# Shaping a minibinder against a hydrogenase maturation protease

A glycine lies exposed on a helix of the target, a hydrogenase maturation protease from Synechococcales. Having no side chain, it leaves a bare patch of backbone between an arginine and a serine. The site continues along this helix and across neighboring loops that carry tryptophans.

Target sequence: MSLNLLVVIGAGALPELQMSAACRSLANEFGAVLLEEGCGLAPHPLLRELTSEISASKALTLLRLSGDAGVDESGEGSWLEALAAWRIPVLMLAQPRADGRFAGIVPASVAFARALNLSLLGLVQLGGEWDVPKRRTDGLPWCGCLQGPDDDPRGLISCLQHRQEVLARGEAAGSV

Starting binder, 63 residues long: MEVSEEEIQRIQEEFLRRNPSLKDFVKVDVDQYDQDDDHVVQFVFTKKDGKEYVWIYPFPKKR

Folding the sequences together gives this model.
Amino acid sequence: MSLNLLVVIGAGALPELQMSAACRSLANEFGAVLLEEGCGLAPHPLLRELTSEISASKALTLLRLSGDAGVDESGEGSWLEALAAWRIPVLMLAQPRADGRFAGIVPASVAFARALNLSLLGLVQLGGEWDVPKRRTDGLPWCGCLQGPDDDPRGLISCLQHRQEVLARGEAAGSV
Amino acid sequence: MEVSEEEIQRIQEEFLRRNPSLKDFVKVDVDQYDQDDDHVVQFVFTKKDGKEYVWIYPFPKKR
């Protein structure tokens, strides 16, 4: 599916201020329109509205979701189920522990996304030091990291753009 | 799948040409490994102050 929409969620609960700051940074670097919504909002009406605008060649829309996207908060199905059904690319953010490892909720979230056949663009490490041996052995779809205010995320943005372009080509080619 | 040193150098040179603020690095570490559905080449650029900048270049694996 060739869409100008990227949804960002946490792999587990993340502090709201850090999540919001990360999404603003990503939106700025992409030149994207940032929308922020809670998972209590019914997903299908919003996705219908957003996807109907794609033919206008608009800038990327980055939708930040707060709350638990895996839970059916609205009564009309979970956000993760809807995003999978609509083939919307999803990016997960994860915070490392002080020891540089990730809590089990991070690989579990990736496994759940795979079970739902979610169009997962990948994982981004939010803060902390990038430990190459640990990241190599994680077996997770890392795109890079976002650090504090001195961060230059050009490598991360390049990776995300590349993965999004590959995904769009696969969907356009009808490789189902 | 192994990406050749020539291809890695080409990718690195193109990236730095597009991102001149990273040209003042003092070290680059390059790794390649498999990540789920991709083979990735990972660049870690280190500047004089010791800051590291991570860039992951994915190559989708065919099914």
């Amino acid at each position: 599916m060739s869409l100008n929409l990227l949804v960002v969620i946490g792999a587990g609960a993340l502090p709201e201020l850090q999540m919001s700051a990360a999404c603003r940074s990503l939106a700025n670097e992409f030149g994207a329109v940032l929308l922020e919504e809670g998972c209590g909002l019914a997903p299908h009406p919003l996705l219908r509205e957003l996807t109907s605008e794609i033919s206008a060649s608009k800038a990327l829309t980055l939708l930040r979701l707060s709350g638990d996207a895996g839970v059916d908060e609205s009564g009309e199905g979970s956000w993760l189920e809807a995003l999978a059904a609509w083939r919307i690319p999803v990016l997960m953010l994860a915070q490392p522990r002080a020891d540089g490892r990730f809590a089990g909720i991070v690989p579990a979230s990736v496994a759940f996304a795979r079970a739902l056949n979610l169009s997962l663009l990948g994982l981004v490490q939010l803060g902390g030091e990038w430990d190459v041996p640990k990241r190599r052995t994680d077996g997770l779809p890392w795109c890079g990291c976002l650090q504090g205010p001195d961060d230059d995320p050009r490598g991360l943005i390049s990776c995300l753009q590349h993965r999004q372009e590959v995904l769009a080509r696969g969907e356009a080619a009808g490789s189902v | 799948m192994e990406v050749s040193e020539e291809e890695i150098q080409r990718i690195q040179e193109e990236f730095l040409r597009r991102n001149p603020s990273l040209k003042d690095f003092v070290k680059v570490d390059v790794d390649q490994y498999d990540q789920d559905d991709d083979h990735v080449v990972q660049f870690v650029f280190t500047k004089k102050d010791g800051k590291e900048y991570v860039w992951i270049y994915p190559f989708p694996k065919k099914r």

Every structure here is modeled and every outcome computed, so read each effect on binding as a prediction, not a measurement. Each trial mutates the incumbent, the best design so far, and is compared with it. All target residues mentioned are numbered above 100; lower numbers belong to the binder.

## The binder's strands and nearby loops

Trial 1 makes N19H/Q42V/V44I, and predicted affinity is about the same. In a binder loop, H19 still rests against target R154 but lacks the asparagine's hydrogen bond. On the second strand, V42 gives up a hydrogen bond to target W130, while the longer I44 reaches V132. Binder Q35 also loses its hydrogen bond to R163. Added packing may offset the polar losses, but the starting design remains the incumbent.

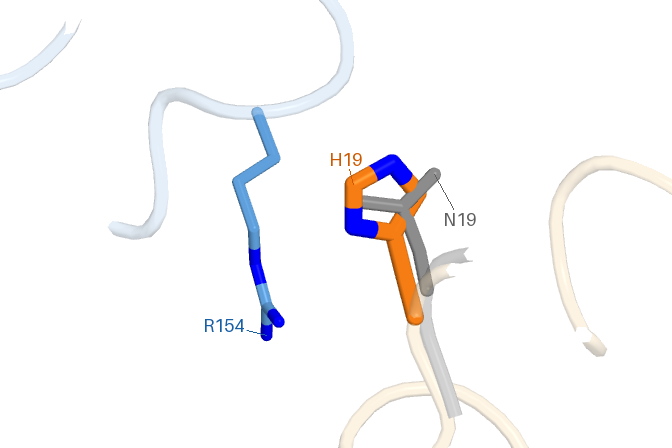
N19H beside target R154, with the old side chain in gray, the new one in orange and the target residue in blue. Dashes in these pictures mark polar contacts in a single prediction; the description keeps to bonds found in a majority of the models.

Trial 2, Q35S/D38E/W55V, scores below the incumbent. Originally, binder Q35 lies along target L140, P141 and W142, D38 forms a salt bridge with R163, and W55 covers G155, the exposed glycine. Shortening residues 35 and 55 plausibly removes useful surface, but the variant cannot be placed reliably, so its contacts are unknown. It is dropped.

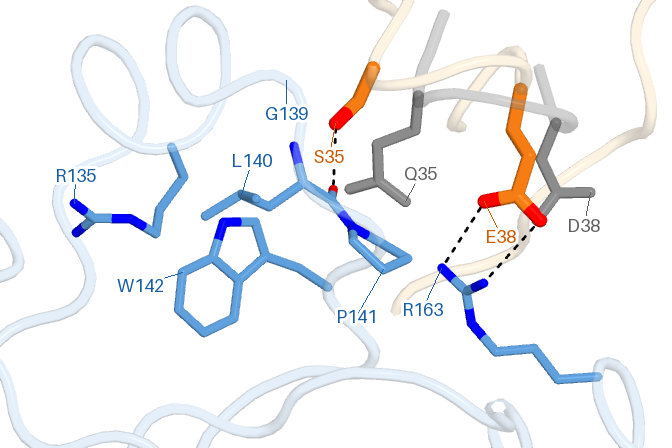
Q35S and D38E with target R135, G139, L140, P141, W142 and R163.

With L22P/Y53D/Y57N in trial 3, predicted affinity decreases. The incumbent's third strand sets Y53 against target D152 and Y57 against H162, while loop residue L22 only grazes D152. No dependable arrangement emerges for the variant, which is discarded. Lost rings, repulsion between aspartates and a loop constrained by proline could each contribute.

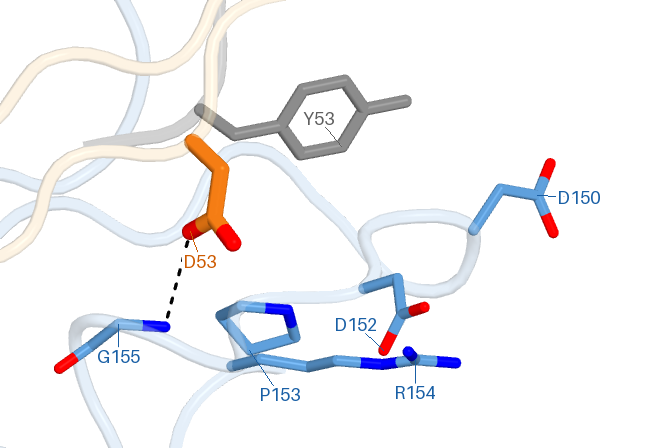
Y53D near target D150, D152, P153, R154 and G155.

Trial 4 tests K51E alone, and predicted affinity is lower. K51, on the binder's third strand, forms a salt bridge with target D150. The variant's placement is uncertain, but reversing the charge probably turns attraction into repulsion beside this acidic target loop. Lysine stays.

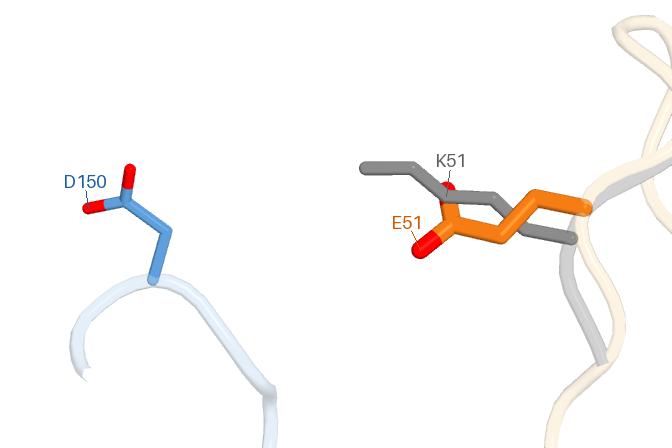
K51E next to target D150.

Trial 5, I56L, scores level with the incumbent. From the third strand, I56 nestles among target W130, W142, C143 and C159. Leucine keeps all but C159, and contacts rearrange around binder Q35 and Q42. This hydrophobic patch seems to accept either branching pattern, and I56 is retained.

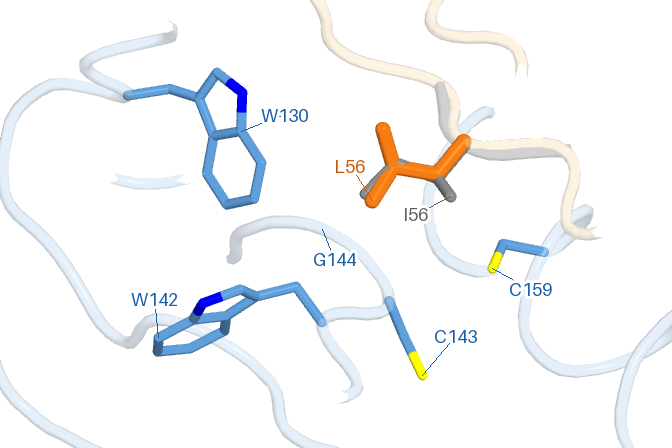
I56L among target W130, W142, C143, G144 and C159.

## Around the glycine of the target helix

In trial 6, the mutation is W55Y, and predicted affinity increases. Tryptophan on the third strand covers target G155 and hydrogen-bonds to S158, whereas tyrosine packs against both. Binder Q42 also gains contact with V132. Flat rings can lie close to a glycine's backbone, and tyrosine may fit this space better even without the hydrogen bond. W55Y joins the incumbent.

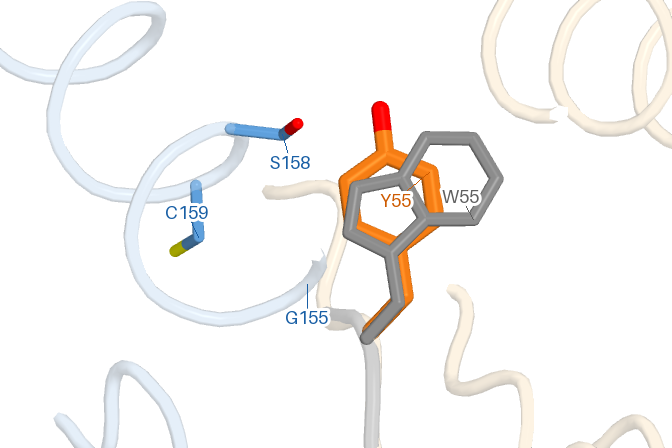
W55Y facing target G155, S158 and C159.

Trial 7 combines D36G/D38G/Y53R and scores far below the incumbent. The glycines remove the carboxylates that pair binder D36 with target R114 and D38 with R163, and arginine replaces the ring lying against D152. Lost charge pairing and a floppier backbone are plausible causes, though there is no trustworthy model of the complex to check. None of the mutations is kept.

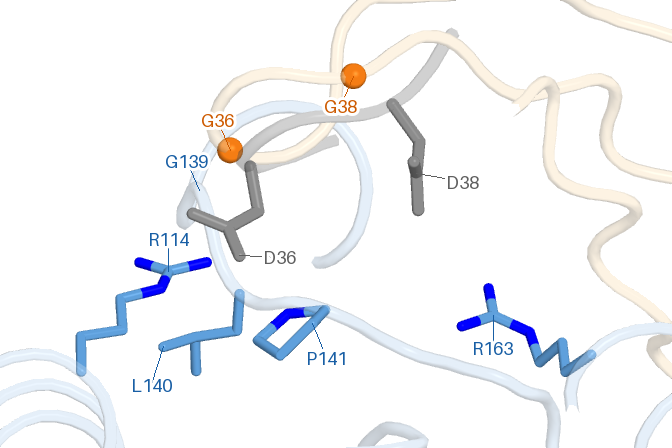
D36G and D38G with target R114, G139, L140, P141 and R163.

For F15K/V54M/Y55F, trial 8, predicted affinity is much lower. In the incumbent, F15 extends from the binder's helix onto target R154, G155 and S158, V54 touches W130, and Y55 shares the glycine patch. The variant finds no convincing position and is set aside. Putting lysine beside the positive R154 is a reasonable suspect, but its effect cannot be separated from the others.

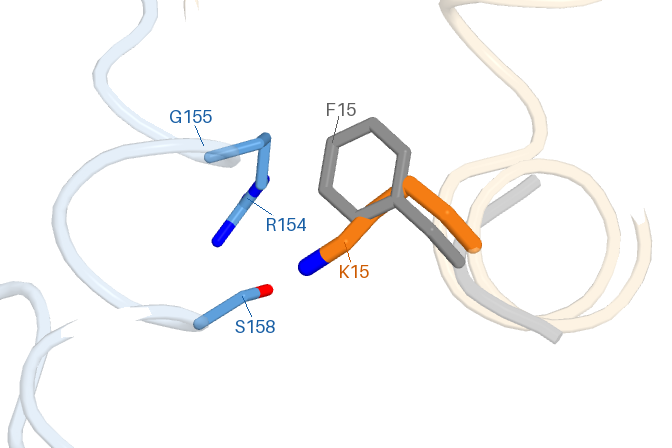
F15K near target R154, G155 and S158, with the variant laid onto the earlier design's pose.

Trial 9 tries Y55H, and predicted affinity decreases. Histidine still meets target G155 and S158, and even adds contact with C159 and a hydrogen bond to the G155 backbone. The contacts therefore do not explain the result. Perhaps burying a smaller, more polar ring costs more than the bond repays. Y55 stays.

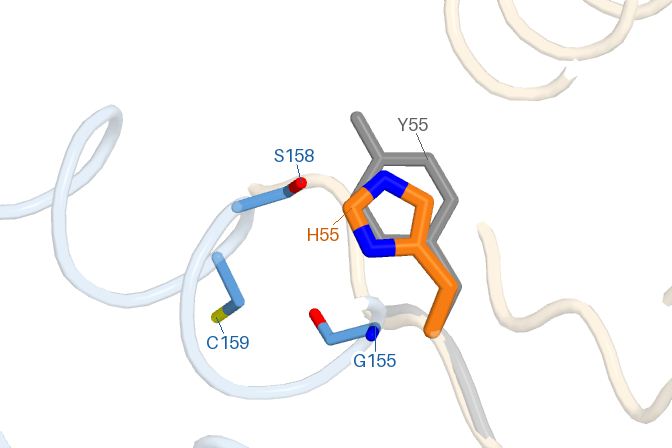
Y55H beside target G155, S158 and C159.

Trial 10 introduces L22W, which scores far above the incumbent. Leucine in this binder loop only brushes target R154. Tryptophan spreads over D152, R154 and G155 and hydrogen-bonds to D152. Elsewhere, binder K47 gains a salt bridge with D152, while Q35 loses its hydrogen bond to the W142 backbone. The indole probably fills underused space, offering both a broad face and a hydrogen-bond donor. L22W is carried forward alongside W55Y.

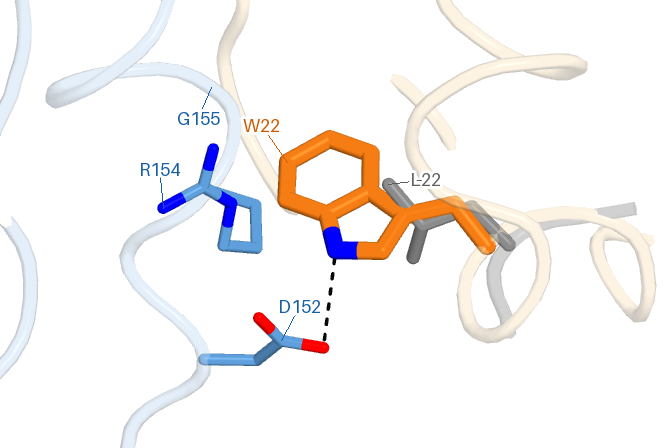
L22W with target D152, R154 and G155.

## The target's arginines

After P58S in trial 11, predicted affinity is essentially unchanged. P58, on the third strand, leans on target H162 and R163. Serine keeps the backbone hydrogen bond to H162 and trades that packing for a hydrogen bond to R163. Meanwhile, binder D38 loses its salt bridge with R163, and Q35 shifts from W142 toward G139. The exchanges appear to cancel, and proline remains.

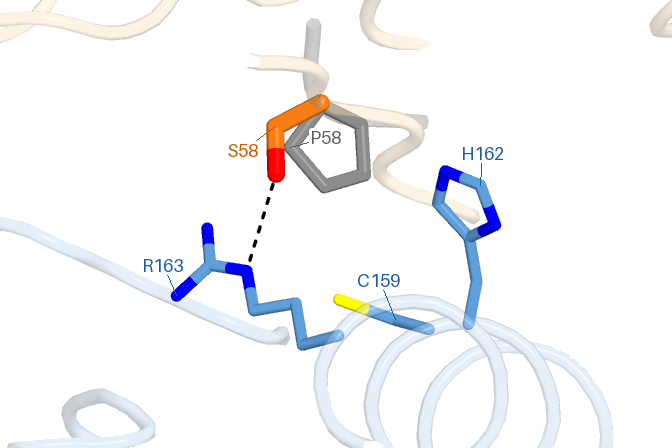
P58S alongside target C159, H162 and R163.

Trial 12 makes N19G, and predicted affinity decreases sharply. Binder N19 both packs against target R154 and hydrogen-bonds to it; glycine hardly reaches it. The binder shifts, with F15 and W22 losing R154 and W22 no longer packing against D152. New backbone hydrogen bonds from I56 to C143 and R163 evidently do not compensate. Since histidine is tolerated here in trial 1's combination, what matters may be a side chain that supports R154 and steadies the loop, more than the hydrogen bond itself. N19 is kept.

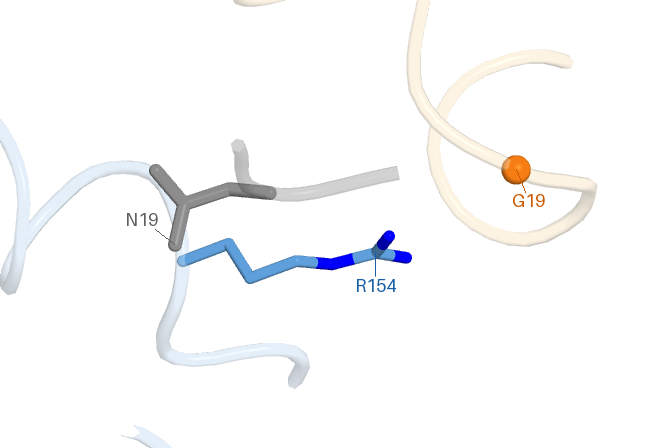
N19G near target R154, with the old binder laid onto the new pose.

Trial 13, F25A/Q35M/D37E, scores above the incumbent. Binder loop residue 37 goes from skimming target R114 to lying against it in a salt bridge, consistent with glutamate's longer reach. On the first strand, M35 keeps W142 but gives up glutamine's contacts with L140, P141 and R163. Position 25 has no persistent target contact before or after. The salt bridge is an appealing explanation, but no variant isolates it. All three mutations enter the incumbent.

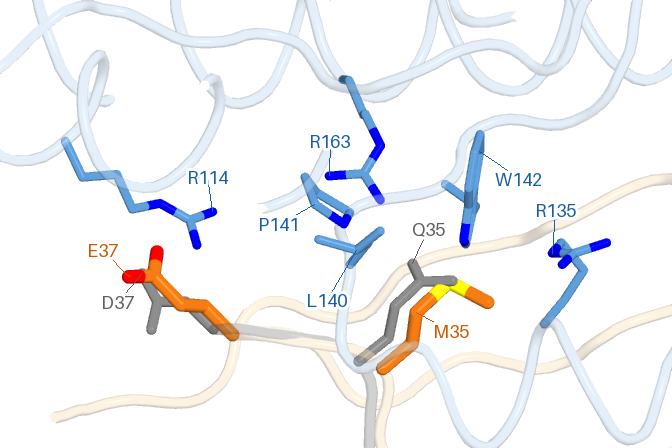
Q35M and D37E with target R114, R135, L140, P141, W142 and R163.

D36F, in trial 14, leaves predicted affinity about where it is. Binder D36 pairs with target R114 and touches L140 and P141. Phenylalanine loses the salt bridge but covers more surface, extending to V110 and G139, while neighboring E37 stops packing against R114. Nonpolar contact seems to substitute for charge pairing without surpassing it, so D36 stays.

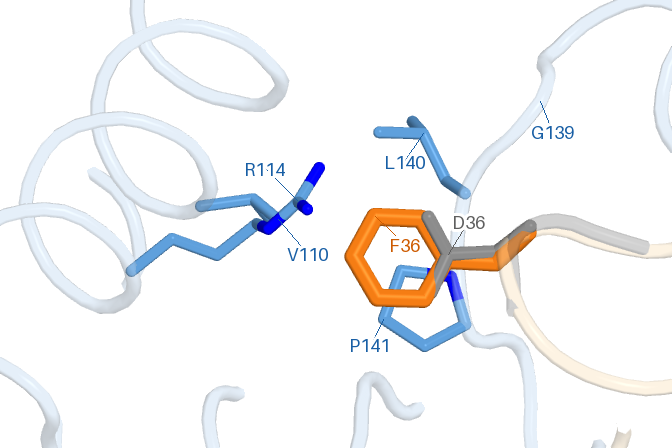
D36F among target V110, R114, G139, L140 and P141.

## The binder's helix and the loop after it

Trial 15 tests W22D, and predicted affinity is lower. Aspartate holds none of the tryptophan's contacts with target D152, R154 and G155, and binder N19 loses its hydrogen bond to R154. Binder K51 pairs with D150 and Y53 meets R154, apparently without making up the difference. The lost ring probably matters, and a negative charge near D152 may add to the cost. W22 is retained.

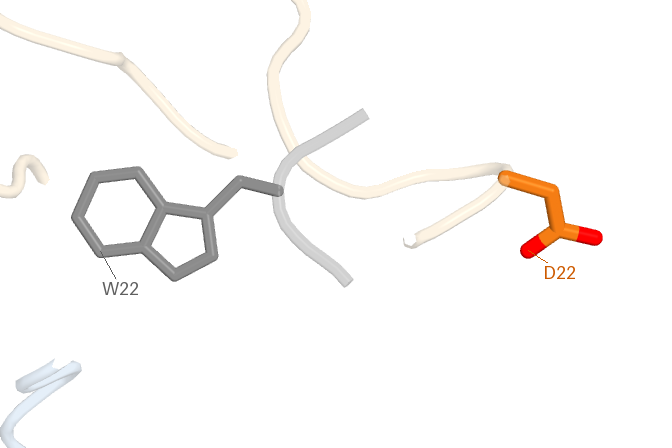
W22D with the old binder laid onto the new pose and no target residue close enough to be drawn.

In trial 16, F15L/D36Y/Y57F scores far below the incumbent. L15 retreats from target R154 and G155 and scarcely meets S158. Nearby, N19 loses its hydrogen bond to R154, and W22 lets go of D152. Y36 lies on the target surface around L140 without the R114 salt bridge, while F57 keeps H162 and adds C159. Because a ring at 36 is tolerated in trial 14, suspicion leans toward F15L, though this combination cannot prove it. The incumbent stands.

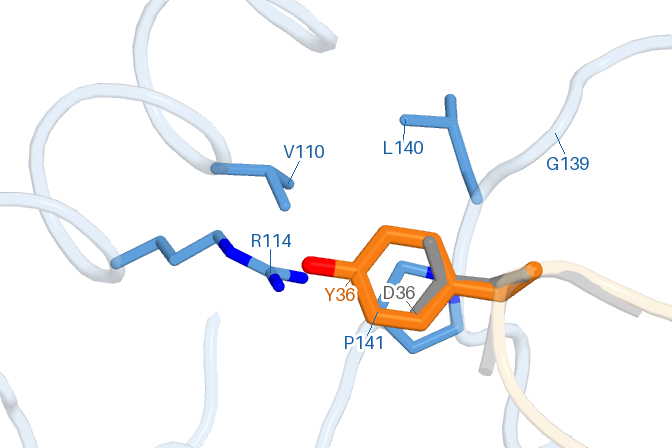
D36Y with target V110, R114, G139, L140 and P141.

With F15M in trial 17, predicted affinity is much lower. Methionine maintains contact with target R154 but leaves G155 and S158. Binder K47 also loses its salt bridge with D152, while V54 gains C145. Hydrophobicity alone appears insufficient on this part of the binder's helix: a flexible chain probably cannot cover the glycine patch as a flat ring does. F15 stays.

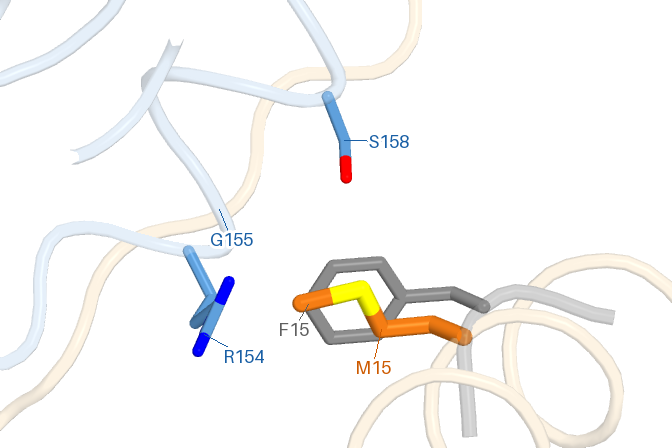
F15M facing target R154, G155 and S158.

## The whole interface

The best design overall is the incumbent from trial 13. It carries L22W/F25A/Q35M/D37E/W55Y, its interface is modeled with confidence, and its predicted affinity is far higher than that of the starting design.

Final sequence: MEVSEEEIQRIQEEFLRRNPSWKDAVKVDVDQYDMDEDHVVQFVFTKKDGKEYVYIYPFPKKR

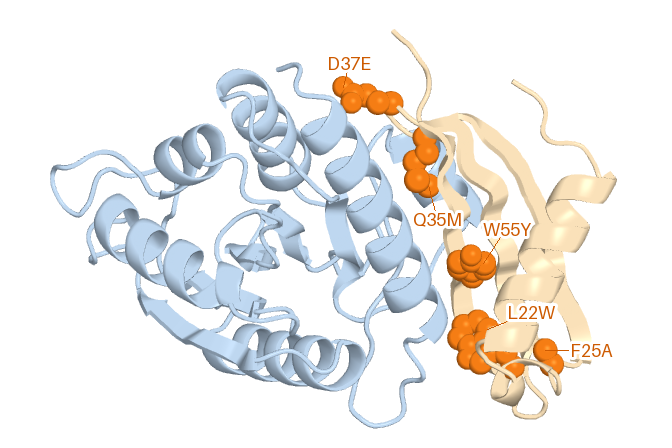
The final complex, with the target in pale blue, the binder in pale orange and side chains that differ from the start as orange spheres.

Above all, the predictions favor aromatic cover over the target surface formed by D152, R154, G155 and S158. The binder supplies it with phenylalanine at 15, tryptophan at 22 and tyrosine at 55, each supported by a single-mutation comparison. Ring choice depends on position, since tryptophan is favored at 22 but scores below tyrosine at 55. Beside these rings, position 19 appears to need a side chain that rests against R154, as asparagine does.

Elsewhere, the favored designs place a branched hydrophobic residue at binder position 56, against target W130 and W142. They also match charges: acidic binder residues at 31, 36, 37 and 38 face target R136, R114 and R163, and K47 faces D152. The individual worth of these pairs is less certain, as phenylalanine at 36 and serine at 58 each cost a salt bridge with little predicted effect.

The predictions argue against methionine at 15, glycine at 19, histidine at 55, and acidic residues at 22 or 51, near the target's acidic loop. They also caution against judging a mutation by its hydrogen bonds alone: at position 55, the ring that makes none to the target has the highest predicted affinity.